# Nanobody mutations against a bacterial HTH merR-type domain-containing protein

Target sequence: MAHPASNRGSSHGPQPSFGDLDKPLYTISVAAEILETHPRTLMLYEDAGLIEPFRTSTNRRRYSQRDISKVQVIQHLTREKGVTLAGVRHILSLFETMKRHRVEPPADLREVFDRYSQII

Starting nanobody, numbered sequentially rather than by an antibody scheme: QVQLQESGGGLVQAGGSLRLSCAASGSTSSIKAMGWYRQAPGKEREFVATILNTGSIDYADSVKGRFTISRDNAKNTVYLQMNSLKPEDTAVYYCAVLRPQPGPVKLLQKYWGQGTQVTVSS

Folding the sequences together gives this model.
Amino acid sequence: MAHPASNRGSSHGPQPSFGDLDKPLYTISVAAEILETHPRTLMLYEDAGLIEPFRTSTNRRRYSQRDISKVQVIQHLTREKGVTLAGVRHILSLFETMKRHRVEPPADLREVFDRYSQII
Amino acid sequence: QVQLQESGGGLVQAGGSLRLSCAASGSTSSIKAMGWYRQAPGKEREFVATILNTGSIDYADSVKGRFTISRDNAKNTVYLQMNSLKPEDTAVYYCAVLRPQPGPVKLLQKYWGQGTQVTVSS
């Protein structure tokens, strides 16, 4: 996404602290509703180290677009591929390794790999 | 594929009211959420209000009780009624929508409007 008008100083034009995907946008209740899940599930994923939402100065969670997308990948692996939550961590680690080494994933994982690769 | 146009910004005295509108056009049938964010000079963009396709609504604490979000589904338009405005409400207000990207694994993507300036004089 391009910046808005560019006639201001540089500190006022672009997104100053976060990239577009990392901007903290959603409360836990809104994120859970968007993802058709429960706040407890999002906290479980955080505790498992699969997501790390931004914390405000009052320690309230804010979910970015990247966080939403990561949860959707987790949901696809658990719901469509029958993977346990522990298995999800391993599969995502393999995806990161495959991306670094430019290795093709198995065919049945190609679409979810492509989506995950867009956000890592 | 979705285009957002904000309107209704302007200059208003403290205590006054403004109504912002954001019309969505293009690929609007799959919009999951519509909302408002704002960015004051030198500050990060912050959440103001959101309304989900289910009708659920959430507000930032700083605007609760003063601002009301609503939606006209027929027009694909979201509104922000801003009452009891304060100088600290001065910001560029951005409309945003959340919708799935195309493809078999349909990750949600956020789309932003161009923004409308709200200036509240003391």

The structures and binding effects described here, however plausible, were computed rather than measured.

## 1. Pro100Leu, Leu108Phe and Lys110Leu

In the binder's CDR3, Pro100 had no steady contact. Leu108 packed against target Ile68 and Gln72, and Lys110 against target Leu25 and Tyr26, hydrogen-bonding to the latter. Per the model, these mutations probably enhanced recognition, and the mutant became the parent.

Phe108 reached target Ile34 and kept the backbone hydrogen bonds to Gln65 and Gln72. Leu110 lay against Leu25 and Gln65, while Leu100 grazed Gln72. Better hydrophobic packing may have outweighed lost contacts with target Arg115, though no single mutation could be credited.

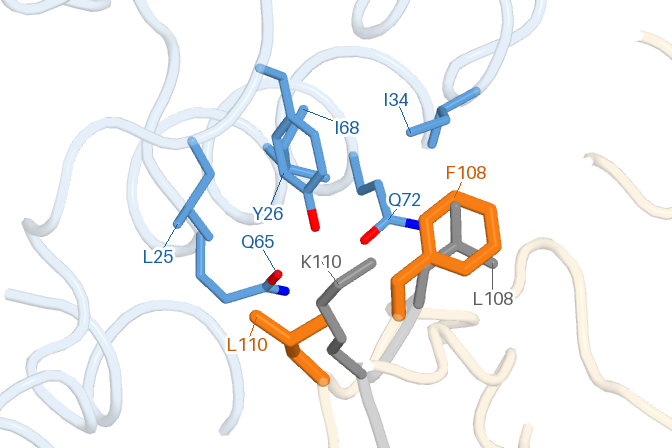
Leu108Phe and Lys110Leu near target Leu25, Tyr26, Ile34, Gln65, Ile68 and Gln72, with old side chains gray, new ones orange and target residues blue. The close-ups each come from a single predicted structure, whose polar contacts are dashed; a bond that most other predictions lack is treated as absent in the text.

## 2. Lys32Arg, Thr50Phe and Leu98Phe

Binder Lys32 (CDR1) formed a salt bridge with target Glu36 and, like Leu98 (CDR3), touched Ile34. Thr50 (CDR2) rested on target Val30. Predicted binding was greatly diminished, and the parent stayed.

Arg32 paired with Glu33 and Glu36, Phe50 remained on Val30, and Phe98 touched Tyr26, Val30 and Ile34. However, the pose shifted and binder Ser56 lost its bond to Glu33, suggesting too much combined bulk.

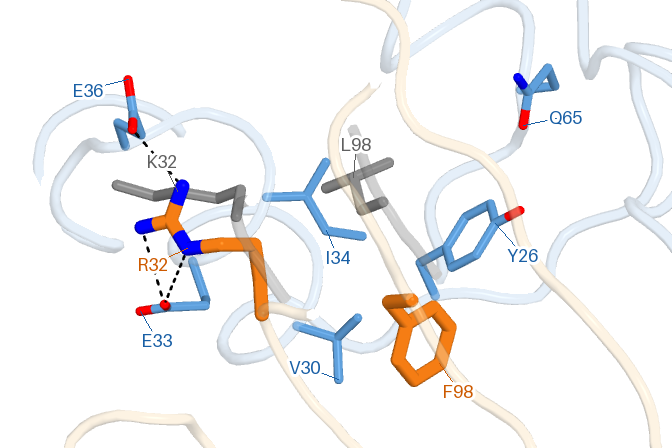
Lys32Arg and Leu98Phe with target Tyr26, Val30, Glu33, Ile34, Glu36 and Gln65.

## 3. Thr50Ser, Ser56Met and Tyr111Arg

In CDR2, Thr50 packed on target Val30 and Ser56 hydrogen-bonded to target Glu33. Binder Tyr111 (CDR3) had no steady partner. Relative to the parent, this set was likely detrimental to binding and was dropped.

Ser50 hardly reached Val30, Met56 lay against Ser29 and Glu33 without the hydrogen bond, and Arg111 remained unengaged. Binder Lys32 also lost its salt bridge. Any of these losses could have contributed.

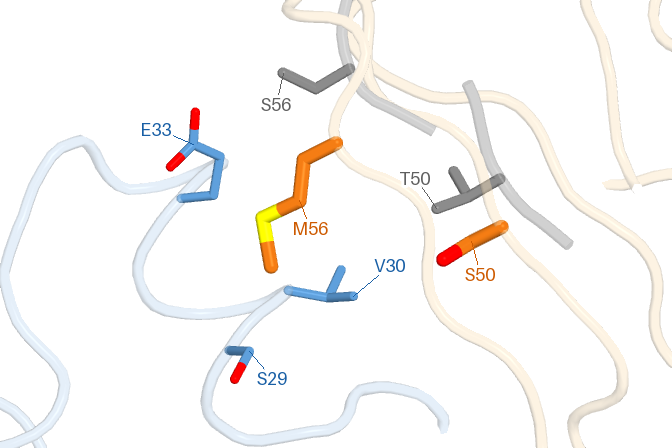
Ser56Met and Thr50Ser with target Ser29, Val30 and Glu33.

## 4. Leu98Asp

Binder Leu98 packed against target Ile34. The predicted binding outlook for this mutant was strongly negative, so the parent stood.

The model could not place the mutant with confidence. Burying a carboxylate against a hydrophobic side chain would probably be costly.

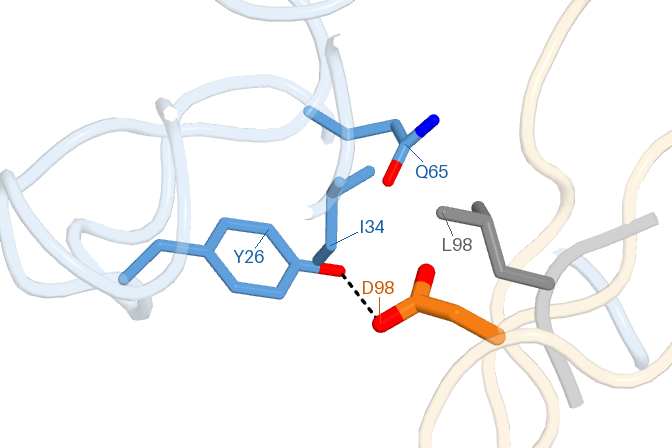
Leu98Asp with target Tyr26, Ile34 and Gln65.

## 5. Phe108Thr and Tyr111Glu

Binder Phe108 packed on target Ile34 and Gln72, while binder Tyr111 had no lasting contact. This mutant was predicted to bind worse and was set aside.

Thr108 added hydrogen bonds to Gln65 and Gln72 but lost Ile34, and binder Lys106 lost its backbone bond to Gln72. The new glutamate found no partner. Polar contacts apparently did not replace the ring's packing, although the second mutation may have mattered too.

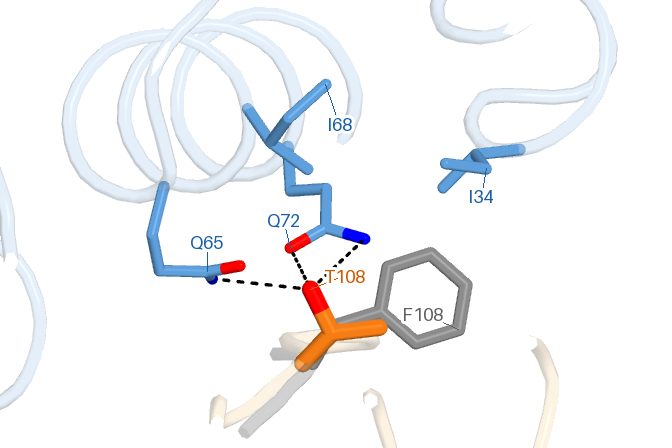
Phe108Thr with target Ile34, Gln65, Ile68 and Gln72.

## 6. Phe108Leu

Besides packing on target Ile34 and Gln72, binder Phe108 made backbone hydrogen bonds to Gln65 and Gln72. Reverting it alone gave a much looser binder in the model, and phenylalanine was kept.

Leu108 touched only Ile34, without either backbone bond, and binder Val105 lost target His76 and Val112. Leucine had supported those bonds in the starting design, so the ring probably helped seat CDR3 in this altered loop.

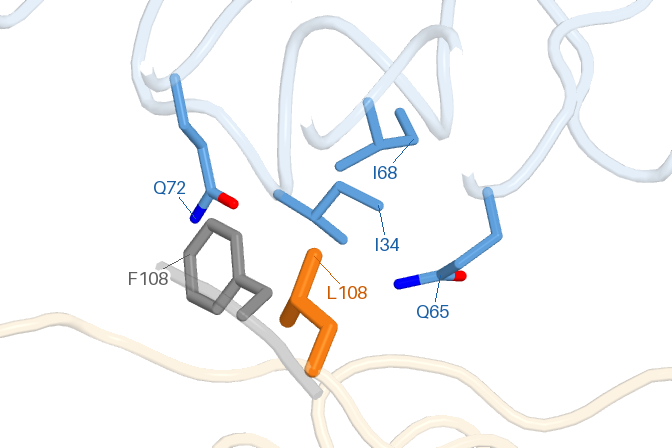
Phe108Leu with target Ile34, Gln65, Ile68 and Gln72.

## 7. Ile57Thr and Gln109Lys

Binder Ile57 (CDR2) had no steady contact, and Gln109 (CDR3) only brushed target Gln65. Per the model, the pair probably enhanced recognition, and both were carried forward.

Thr57 stayed unengaged and Lys109 still only brushed Gln65, so the contacts did not explain the gain.

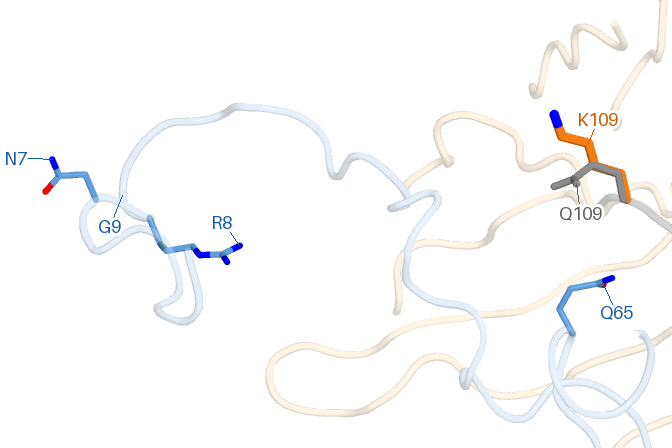
Gln109Lys with target Asn7, Arg8, Gly9 and Gln65.

## 8. Leu100Glu and Leu107Ile

In CDR3, Leu100 grazed target Gln72, while Leu107 nestled against Ser69, Gln72 and Arg115. Computed binding was diminished, and both leucines were retained.

Neither new residue held a steady contact. The pose shifted, separating binder Lys32 from Ile34 and Glu36. Isoleucine's earlier branching may have fitted poorly, but its effect could not be separated from the added charge.

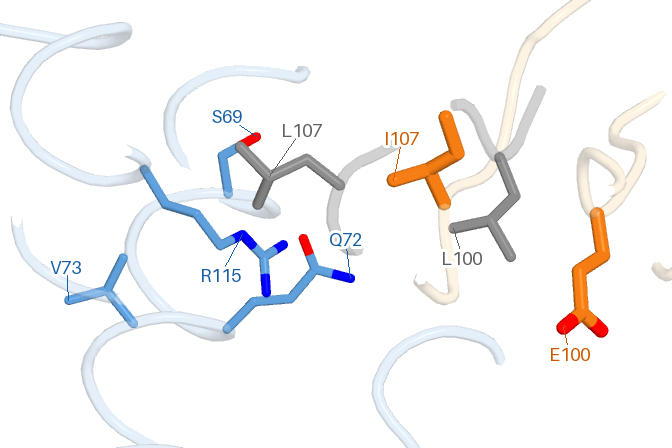
Leu107Ile and Leu100Glu with target Ser69, Gln72, Val73 and Arg115.

## 9. Leu110Phe

In this parent, binder Leu110 packed on target Gln65. The mutation was likely detrimental to binding and was not adopted.

Phe110 touched Leu25, Tyr26 and Gln65, but the pose moved and contacts with target Ile34, His76 and Glu111 were lost. The ring was probably too large to fit without displacing the binder.

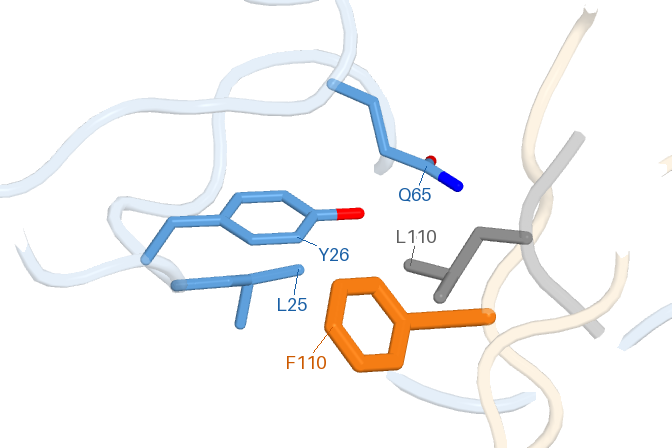
Leu110Phe with target Leu25, Tyr26 and Gln65.

## 10. Ser56Thr

Binder Ser56 hydrogen-bonded to target Glu33. The predicted outlook for binding was positive, making this mutant the parent.

Thr56 kept the bond and also packed against Glu33, while binder Leu110 gained a backbone bond to Gln65. The extra methyl group likely added contact without sacrificing the hydroxyl.

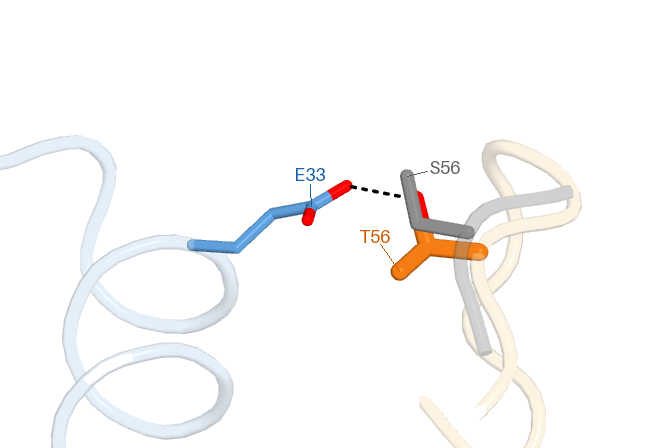
Ser56Thr with target Glu33.

## 11. Leu110Val

Binder Leu110 now packed on target Leu25 and Gln65, with a backbone bond to Gln65. The mutant was predicted to bind better and replaced the parent.

Val110 preserved these contacts, and the binder's framework Tyr37 gained a hydrogen bond to the Leu25 backbone. A compact hydrophobic residue may have let the surfaces settle closer.

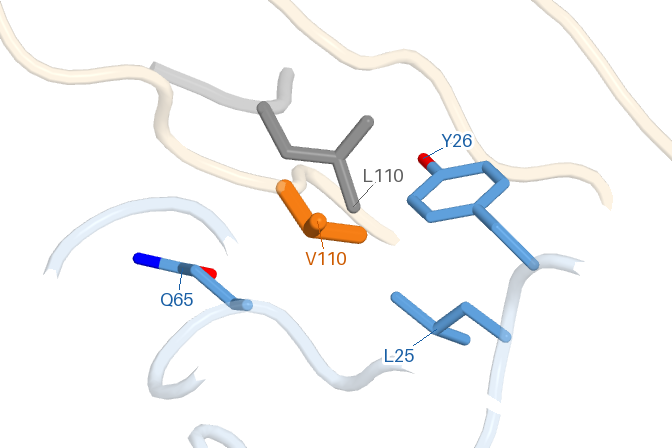
Leu110Val with target Leu25, Tyr26 and Gln65.

## 12. Val110Ser

Binder Val110 sat against target Leu25 and Gln65. With serine there, the modelled binder was far looser, so valine stayed.

Ser110 added a hydrogen bond to Gln65 but lost the packing, and binder Tyr37 lost its bond to Leu25. Small size alone seemed insufficient without a nonpolar surface.

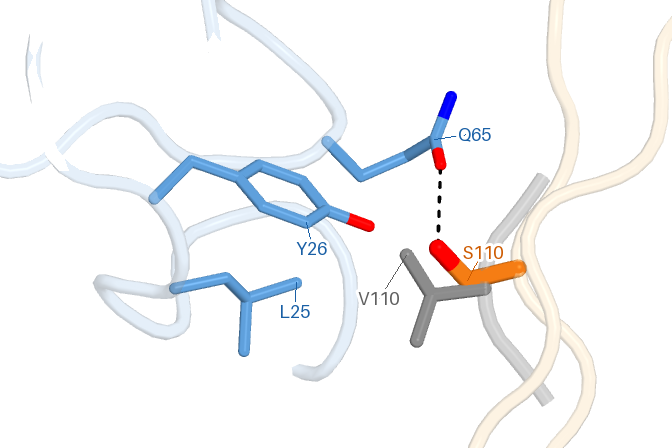
Val110Ser with target Leu25, Tyr26 and Gln65.

## 13. Pro104Ala

Binder Pro104 (CDR3) packed against target Glu111. Per the model, the mutation probably impaired recognition, and it was discarded.

Ala104 made no steady contact, and the shifted pose brought binder Lys64 near the like-charged target Arg60. Proline may have provided both packing and loop rigidity.

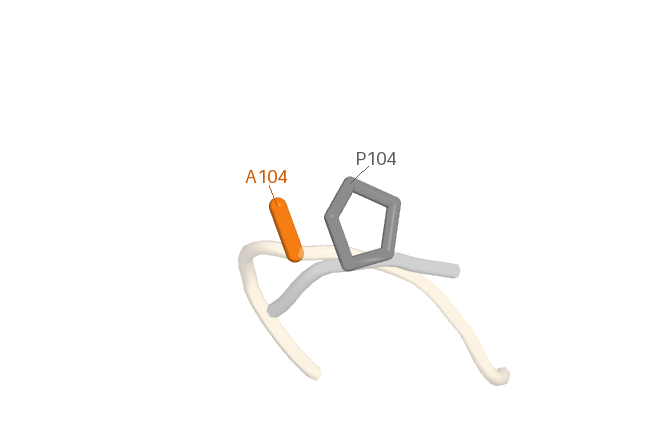
Pro104Ala, with the old binder laid onto the new pose and no target residue close enough to draw.

## 14. Thr56Pro and Asp58Glu

In CDR2, Thr56 bonded to target Glu33, while Asp58 bonded to target Thr27 and packed on Val30. Predicted binding was sharply diminished, leaving the parent in place.

Pro56, lacking a hydroxyl, lost Glu33. Glu58 bonded to Thr27 and Ser29 but left Val30, and the pose shifted. Either the missing hydrogen bond or the longer acid could have unsettled CDR2.

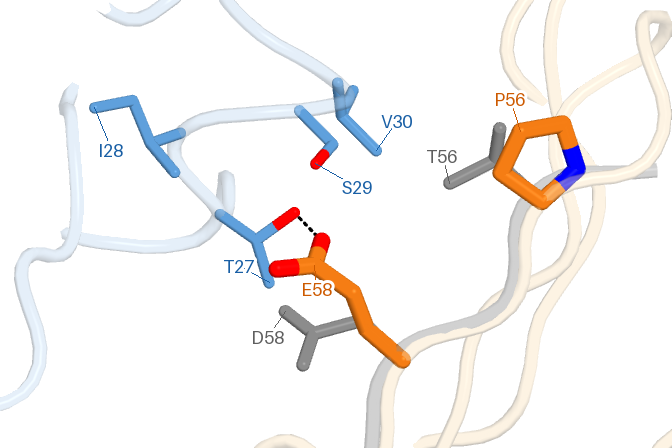
Asp58Glu and Thr56Pro with target Thr27, Ile28, Ser29 and Val30, the old binder laid onto the new pose.

## 15. Val105Glu and Lys109Asn

In CDR3, Val105 packed on target Glu111, Val112 and Arg115, with a backbone bond to Arg115. Lys109 skimmed Gln65. The pair was likely very detrimental to binding and was rejected.

The binder adopted a different pose, with Glu105 unengaged and Asn109 against target Pro4. An acid facing Val112 and Glu111 was a plausible cause, though not tested alone.

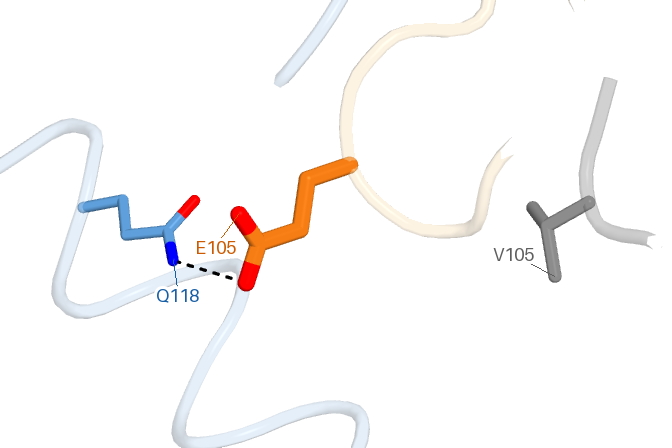
Val105Glu with target Gln118, the old binder laid onto the new pose.

## The final design and what the predictions favor

The best design was mutant 11: QVQLQESGGGLVQAGGSLRLSCAASGSTSSIKAMGWYRQAPGKEREFVATILNTGTTDYADSVKGRFTISRDNAKNTVYLQMNSLKPEDTAVYYCAVLRLQPGPVKLFKVYWGQGTQVTVSS

It carried Ser56Thr, Ile57Thr, Pro100Leu, Leu108Phe, Gln109Lys and Lys110Val. Its interface was confidently modelled, and its predicted binding was far better than the starting nanobody's.

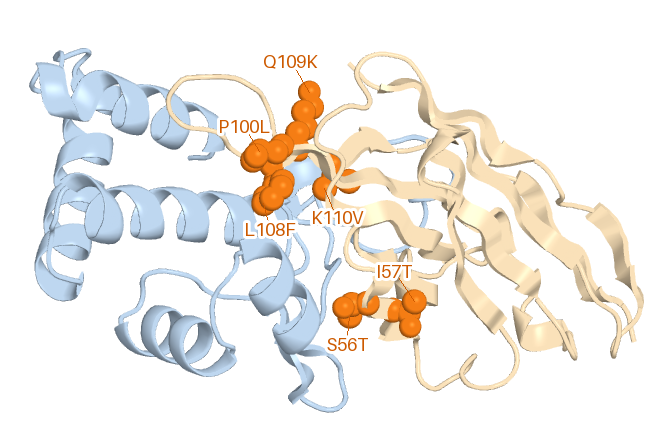
The final complex, with the target pale blue, the binder pale orange and side chains that differ from the start as orange spheres.

The predictions favored closely fitted nonpolar residues in the binder's CDR3: Leu98 on target Tyr26 and Ile34, Phe108 against Ile34, Ile68 and Gln72, a compact Val110 on Leu25 and Gln65, and Pro104 on Glu111. Val105 and Leu107, both against target Arg115, also appeared worth keeping, though each was changed only alongside another mutation. The loop's backbone bonded to target Gln65, Gln72 and Arg115.

Elsewhere, the favored design offered hydroxyls from Thr54 and Thr56 to target Glu33, and Asp58 to target Thr27. Binder Lys32 and Asp61 formed salt bridges with target Glu36 and Arg60, respectively, and Thr50 and Leu52 covered target Val30.

The predictions argued against charge at binder position 98, a ring or serine at 110, smaller residues at 108 and, less certainly, losing the hydroxyl at 56. Extra contacts were a poor guide when they displaced the binder or replaced hydrophobic packing.